Designing a minibinder against a Pedobacter lipoprotein

The target is a lipoprotein from an unclassified Pedobacter, possibly a single domain of it: MKRTIYLWLVCTLAFACVKSEDGMSQEKLEAIRATKTGGETKRLMMKNEYIDVDLEKLNKEINDHSKTKYQKPELAKARAVLYRFYNHVRLEGDQYVCSLKSADEINISDKFFKYLMDGQKKGNEEIKKMKAKDPNMELPQITPEYLQALLQ

The starting binder is: MKEENIKTVERLAKEIERLAKENGLSDGRLIELFIRLAYSYPDEDVEAFAAGILQVEFFLELAIKQNRQ

Here is the predicted structure of the unmutated complex.
Amino acid sequence: MKRTIYLWLVCTLAFACVKSEDGMSQEKLEAIRATKTGGETKRLMMKNEYIDVDLEKLNKEINDHSKTKYQKPELAKARAVLYRFYNHVRLEGDQYVCSLKSADEINISDKFFKYLMDGQKKGNEEIKKMKAKDPNMELPQITPEYLQALLQ
Amino acid sequence: MKEENIKTVERLAKEIERLAKENGLSDGRLIELFIRLAYSYPDEDVEAFAAGILQVEFFLELAIKQNRQ
Repeated sequence: MKRTIYLWLVCTLAFACVKSEDGMSQEKLEAIRATKTGGETKRLMMKNEYIDVDLEKLNKEINDHSKTKYQKPELAKARAVLYRFYNHVRLEGDQYVCSLKSADEINISDKFFKYLMDGQKKGNEEIKKMKAKDPNMELPQITPEYLQALLQ
Repeated sequence: MKEENIKTVERLAKEIERLAKENGLSDGRLIELFIRLAYSYPDEDVEAFAAGILQVEFFLELAIKQNRQ
């Protein structure tokens, strides 16, 4: 859970209260704030709208080393998906555990969700092998502070 | 494995080692984990490869941020 995202939501709510008599909805106020904050990744994270990532186009963007991240729109969408997904993942012992039951909980495609879950399972299997050899291996924690830092 | 995906994994492996050294990540097992995962994704399934590589990059960024804090 992101403290910065909560601050944005609180400010949006206060602004909505001031403007409610003019017919301005909370949805309209949130859209205005997303536009002002810029960045497609930040906009998608402030709303729970469906994110449709074309995974074949994403693969081409990943392989295009001549472009910056600002020239990679599918990558921008995919990073927002990762942000949503990893807000529901915790390190429990030596294993990363996702609390999500379906792609609908974070409004992404079933295909992308399956690949993320499969990748996490693969990572956990490799961690188990490596922990058997080196029990002192430290694993990154997934905290709101680190997730928020990746937006910058 | 398609040639473009192989090049991407080779570049990612070099970046993992470089960034770990530059940011003081001293845990060689963690570095080895990221490299093993990068090489483990199906090269015939470009969609699985894309999702998997992004997860490795995401975790590398988390590890670096956590190490610097």

All structures and binding outcomes here are predictions, with no experimental measurements behind them.

The first candidate replaces L with V at position 54, in the binder's third helix, where leucine rests against the target's L58, I62 and L75. Against the starting design, the predicted binding advantage goes to the original, which remains the current lead. The pose shifts, and V54 trades L75 for L82. Valine is one carbon smaller and probably fills this hydrophobic patch less well.

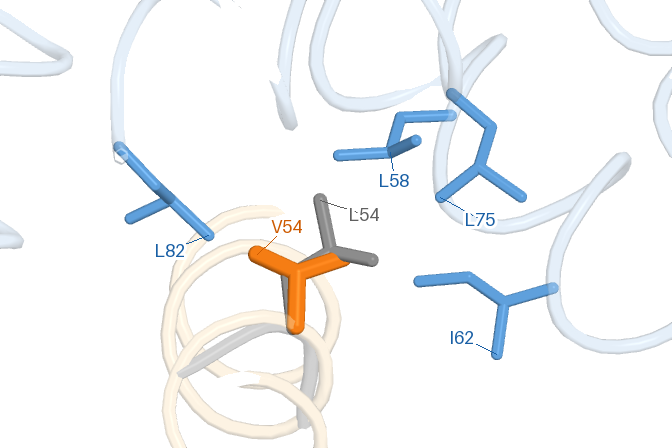
L to V at position 54 among target L58, I62, L75 and L82, with the old binder laid onto the new pose, the old side chain gray, the new one orange and target residues blue. These views use one predicted model apiece and draw its polar contacts as dashes; the description keeps to bonds found in a majority of the models.

Next comes R to F at position 11, in the first helix, where arginine hydrogen-bonds to and lies against the target's H65. According to the prediction, the binder is no better or worse at holding the target, so the lead stays. F11 makes no lasting contact, suggesting that the arginine contributes little.

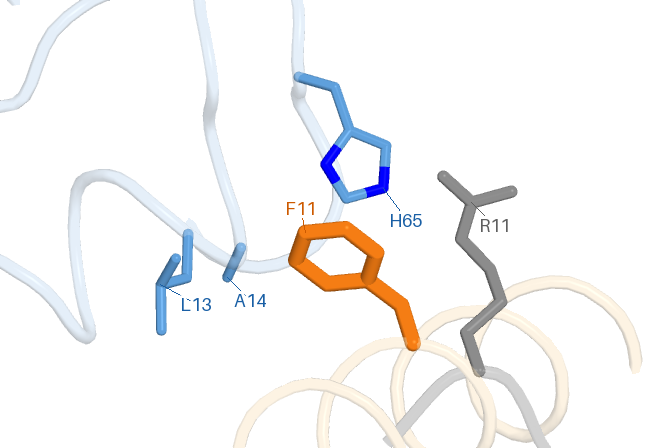
R to F at position 11, with target L13, A14 and H65.

Two second-helix replacements follow: R to K at position 29 and Y to A at position 41. R29 touches the target's M130, D134 and M137 and forms a salt bridge with D134, while Y41 leans on its K122. This candidate may well bind far less tightly than the current lead and is dropped. In a shifted pose, K29 retains only packing with D134 and M137, A41 loses touch, and the binder's L37 leaves the target's K122 and G123. The helix may be loosened, though neither replacement can be singled out.

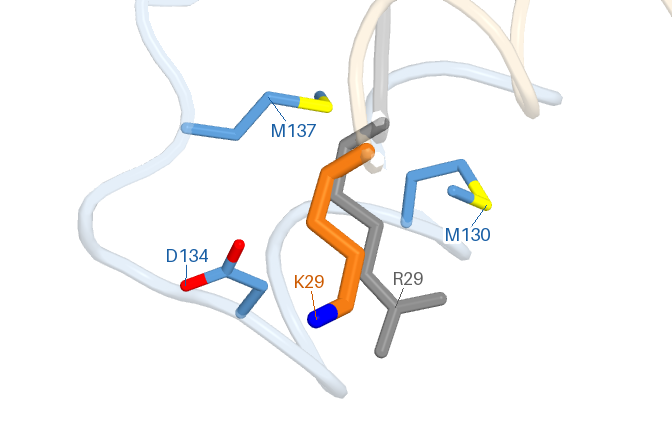
R to K at position 29, with target M130, D134 and M137.

Another candidate pairs R to W at position 29, the partner of the target's D134, with V to L at position 46, where the third helix meets the target's N59. If tested, it is expected to come out far behind the current lead, which is kept. The binder moves: W29 lies on the target's M137, L139 and P140, L46 reaches its K2, R3 and Y6, and the first helix loses its N63 contacts. One or both new side chains may fit the original arrangement poorly.

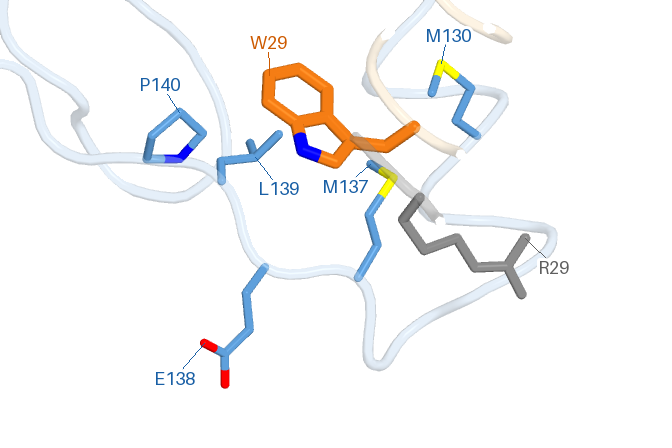
R to W at position 29, with target M130 and M137 through P140, and the old binder laid onto the new pose.

The next pair is E to V at position 47 and Q to M at position 66, at opposite ends of the third helix. E47 touches the target's L55, E56 and Y115 and forms a salt bridge with K111. Q66 touches its P140, Q141 and Y146 and hydrogen-bonds to the Q141 backbone. With both replacements, the complex is predicted to be much less stable, so neither is adopted. V47 keeps only L55 and Y115, and M66 keeps its packing without the hydrogen bond. Losing these polar links plausibly outweighs relieving the repulsion from the target's E56.

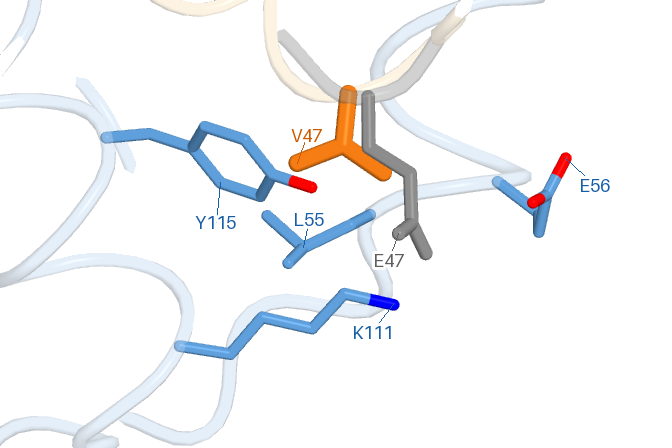
E to V at position 47, with target L55, E56, K111 and Y115.

L to I at position 54 revisits the leucine beside the target's L58, I62 and L75. This replacement leaves the modelled interaction about as strong as before, and leucine stays. The pose shifts, and I54 gives up L75 while gaining L82 and F112. Valine also loses L75, so isoleucine's better showing suggests that hydrophobic volume matters more than that particular contact.

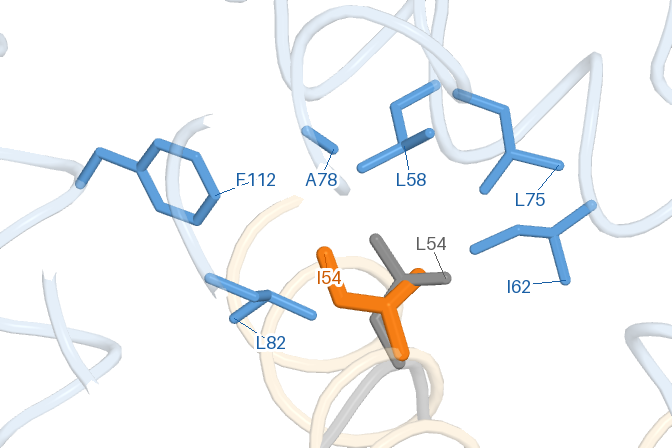
L to I at position 54, with target L58, I62, L75, A78, L82 and F112.

A further candidate combines A to Q at position 50 with F to W at position 58, both in the third helix. A50 sits against the target's L58 and N59, and F58 among its L82, Y86, L147 and L150. In predicted binding, the current lead has a large advantage and stays. The candidate cannot be placed reliably on the target. Both replacements add bulk, so crowding at either site is a possible cause.

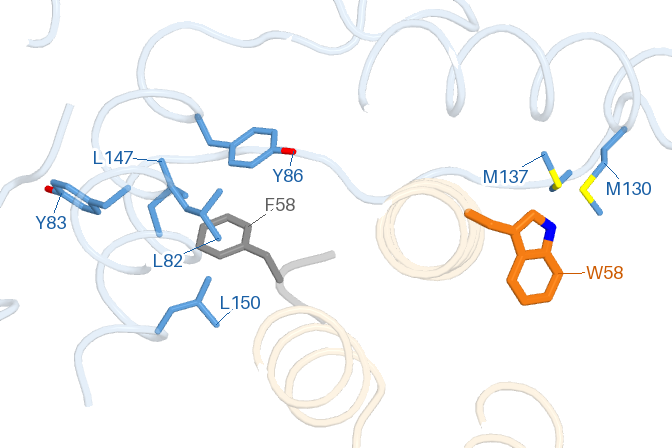
F to W at position 58, laid onto the earlier pose, with target residues including L82, Y86, L147 and L150.

S to Q at position 40 alters a second-helix residue whose backbone hydrogen-bonds to the target's K122. The prediction has the binder holding the target about equally well, and the lead is unchanged. Q40 bonds to the target's E126 instead, while the binder's L37 slips off K122. The gain and losses may simply cancel.

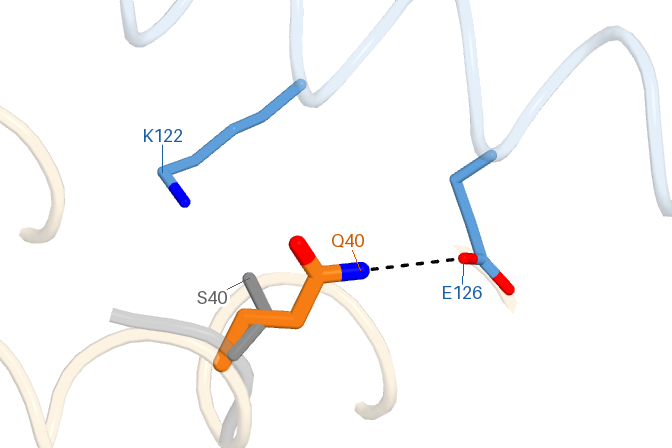
S to Q at position 40, with target K122 and E126.

Next are L to F at position 33 and V to A at position 46. L33, in the second helix, lies on the target's E126, I127 and M130, and V46 touches its N59. This candidate may well bind more tightly, going by the prediction, and becomes the current lead. F33 keeps leucine's partners and adds G123 and M137, A46 still meets N59, and the binder's Q55 and F58 gain packing. The ring may cover the target helix more fully, but the smaller residue at 46 could equally help the binder settle.

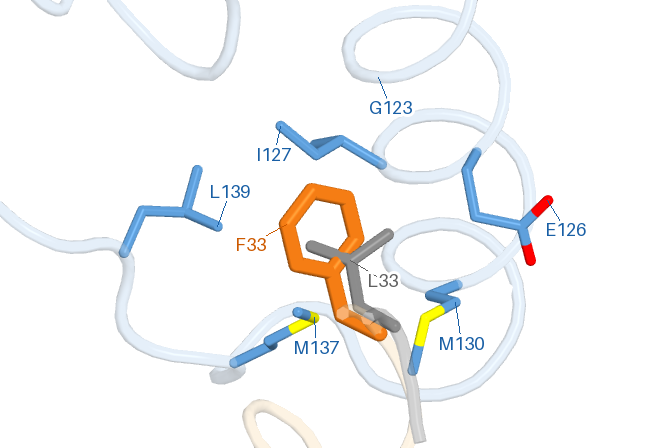
L to F at position 33, with target G123, E126, I127, M130, M137 and L139.

On this new lead, L to R at position 37 changes a second-helix residue touching the target's K122 and G123. If tested, it is expected to finish level with the current lead, so it is not kept. R37 preserves both contacts and hydrogen-bonds to the target's G119 backbone, but the binder's S40 and Y41 lose K122. Arginine's long stem can apparently stand in for leucine.

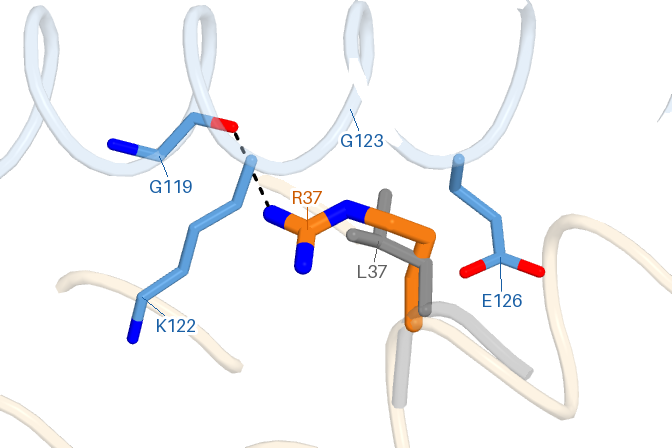
L to R at position 37, with target G119, K122, G123 and E126.

The following candidate carries R to K at position 36 and F to D at position 58. R36 forms a salt bridge with the target's E126, and F58 nestles among its L82, Y83, Y86, L147 and L150. With these changes, the computed complex is far less stable, and both are discarded. No dependable binding arrangement emerges. Lysine preserves the charge, so the likelier culprit is a carboxylate in a hydrophobic pocket, though it is not tried alone.

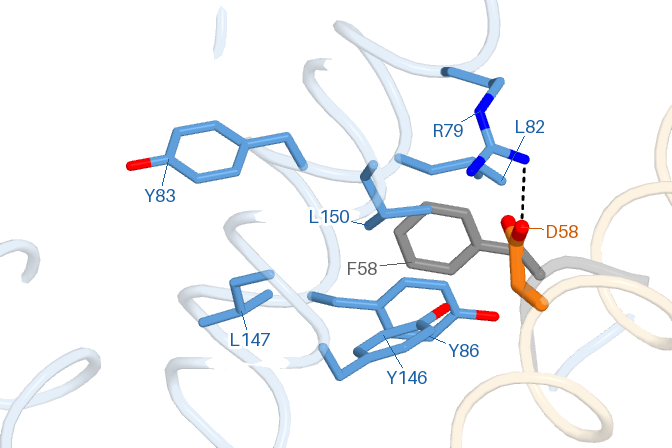
F to D at position 58, with target R79, L82, Y83, Y86, Y146, L147 and L150.

R to S at position 29 replaces the arginine that touches the target's M130 and M137 and pairs with D134. This change strengthens the predicted interaction and joins the current lead. S29 hydrogen-bonds to D134 and still touches M137. The first helix regains contacts with the target's N63 and H65, while a few others fade. The salt bridge appears dispensable, and a short polar residue may sit more comfortably here.

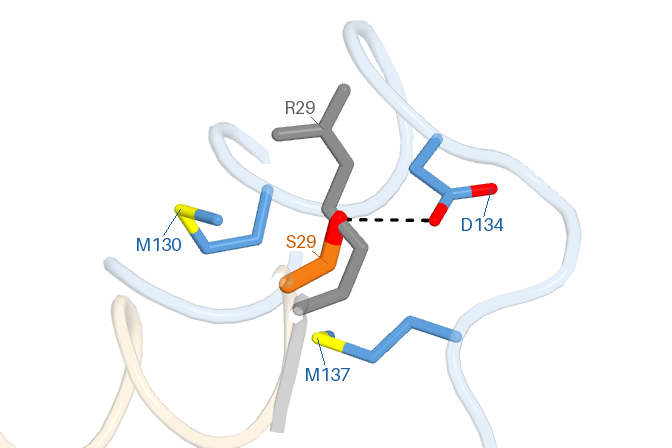
R to S at position 29, with target M130, D134 and M137.

L to R at position 54 changes the leucine now resting on the target's L58 and L75. The predicted binding advantage lies heavily with the current lead, which is retained. The model finds no convincing placement, probably because this hydrophobic site cannot accommodate a long, charged side chain.

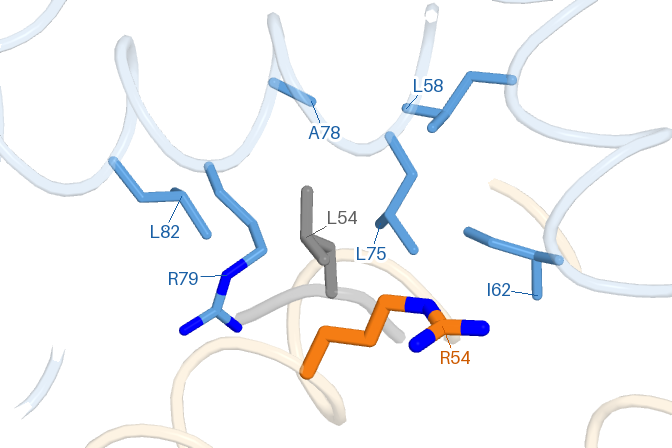
L to R at position 54, laid onto the earlier pose, with target L58, I62, L75, A78, R79 and L82.

Next, D to R at position 27 accompanies F to R at position 33. D27, in a loop, hydrogen-bonds to the target's E138 backbone close to the like-charged D134, and F33 covers its E126, I127 and M130. According to the prediction, the binder becomes much worse at holding the target, and the lead stands. R27 finds no stable partner, and R33 keeps only I127 and M130. The lost hydrogen bond, a charge on hydrophobic surface, or both could be responsible.

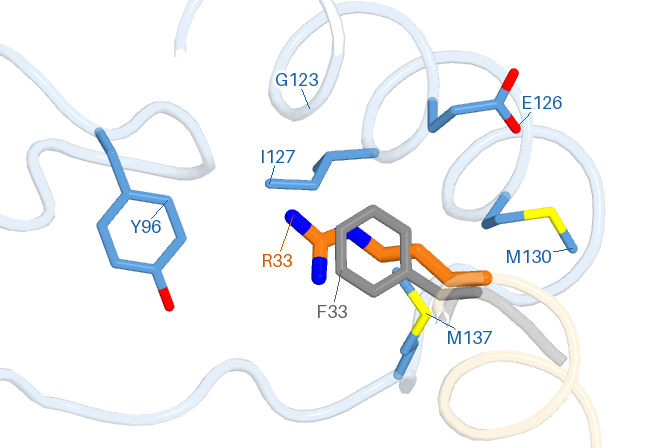
F to R at position 33, with target Y96, G123, E126, I127, M130 and M137.

R to F at position 11 returns, with the arginine now merely touching the target's H65. Taken alone, it is predicted to bind about as tightly as the current lead and is left out. F11 also touches H65, while the binder's N5 loses its bond to the target's N63. This position again seems tolerant.

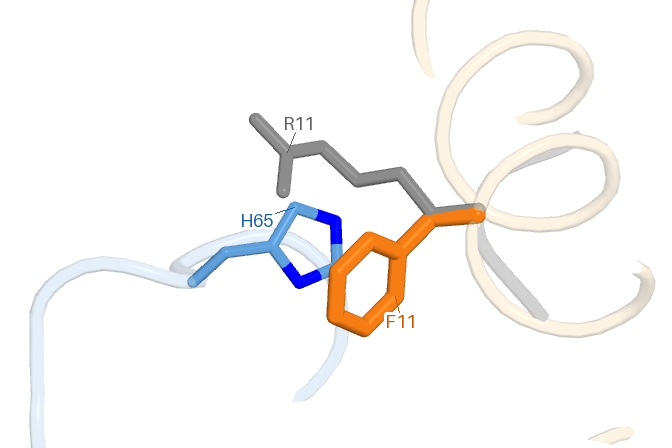
R to F at position 11, with target H65.

Another candidate makes two third-helix replacements, F to K at position 49 and A to F at position 63. F49 only grazes the target's N59, I62 and N63, and A63 touches its P140. If tested, it is expected to fall behind the current lead, so it is set aside. K49 makes no persistent contact, and F63 gains no partner beyond P140. Some contacts appear elsewhere, but the binder's R36 leaves the target's E126, and S40 and E44 lose K122. The local contacts do not explain these distant losses.

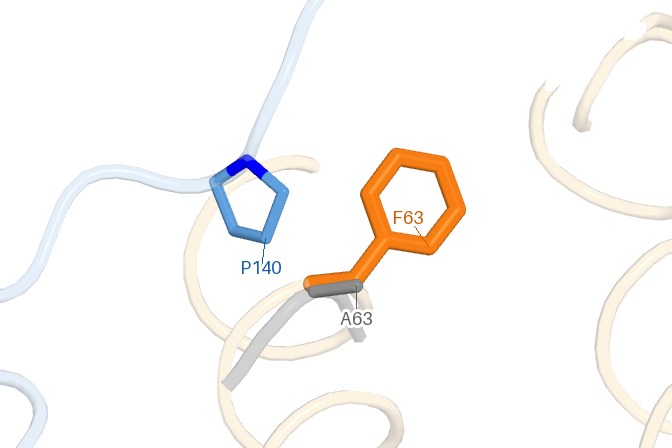
A to F at position 63, with target P140.

L to E at position 37 comes with E to G at position 44. L37 touches the target's K122 and G123, and E44, in a loop, forms a salt bridge with K122. With both, the complex is predicted to be much less stable, and the lead holds. The binder has no well-defined position on the target. Glutamate might be repelled by the target's nearby E126, while glycine removes the salt bridge and may loosen the loop.

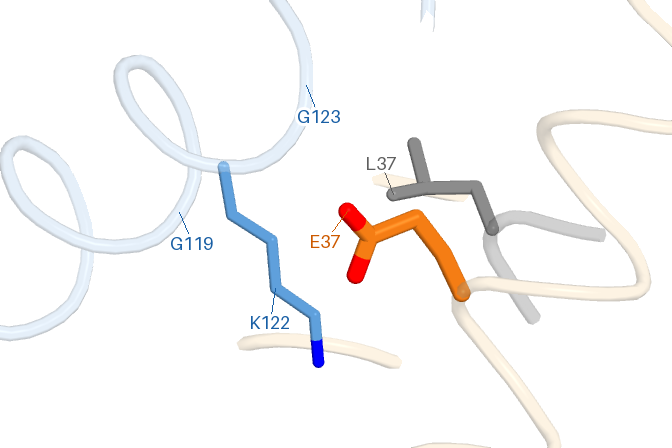
L to E at position 37, with target G119, K122 and G123.

The best design overall carries R to S at position 29, L to F at position 33 and V to A at position 46. It is predicted to bind better than the start, with a confidently modelled interface: MKEENIKTVERLAKEIERLAKENGLSDGSLIEFFIRLAYSYPDEDAEAFAAGILQVEFFLELAIKQNRQ

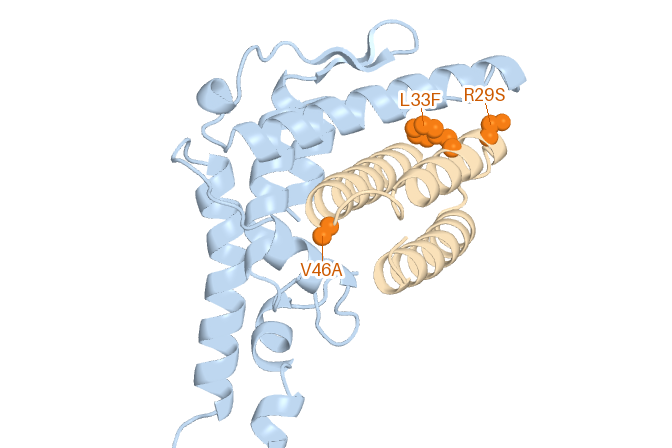
The final complex, with the target pale blue, the binder pale orange and side chains that differ from the start as orange spheres.

The predictions favor a hydrophobic face on the binder's third helix. Position 54 suits leucine or isoleucine against the target's L58, while valine fares worse and arginine far worse. Position 58 is best left as phenylalanine among the target's L82, Y86, L147 and L150, although its alternatives appear only in pairs. On the second helix, the predictions favor serine at 29 beside the target's D134 and phenylalanine at 33 over its I127 and M130, the latter together with alanine at 46.

Polar links from the binder's D27, E44, E47 and Q66 to the target's E138, K122, K111 and Q141, respectively, look worth preserving, again on evidence from paired replacements. Positions 11, 37 and 40 tolerate phenylalanine, arginine and glutamine, respectively, without a predicted gain. The main things to avoid are charges on the hydrophobic contacts at 33, 54 and 58, and probably extra bulk at 46, 50 and 58.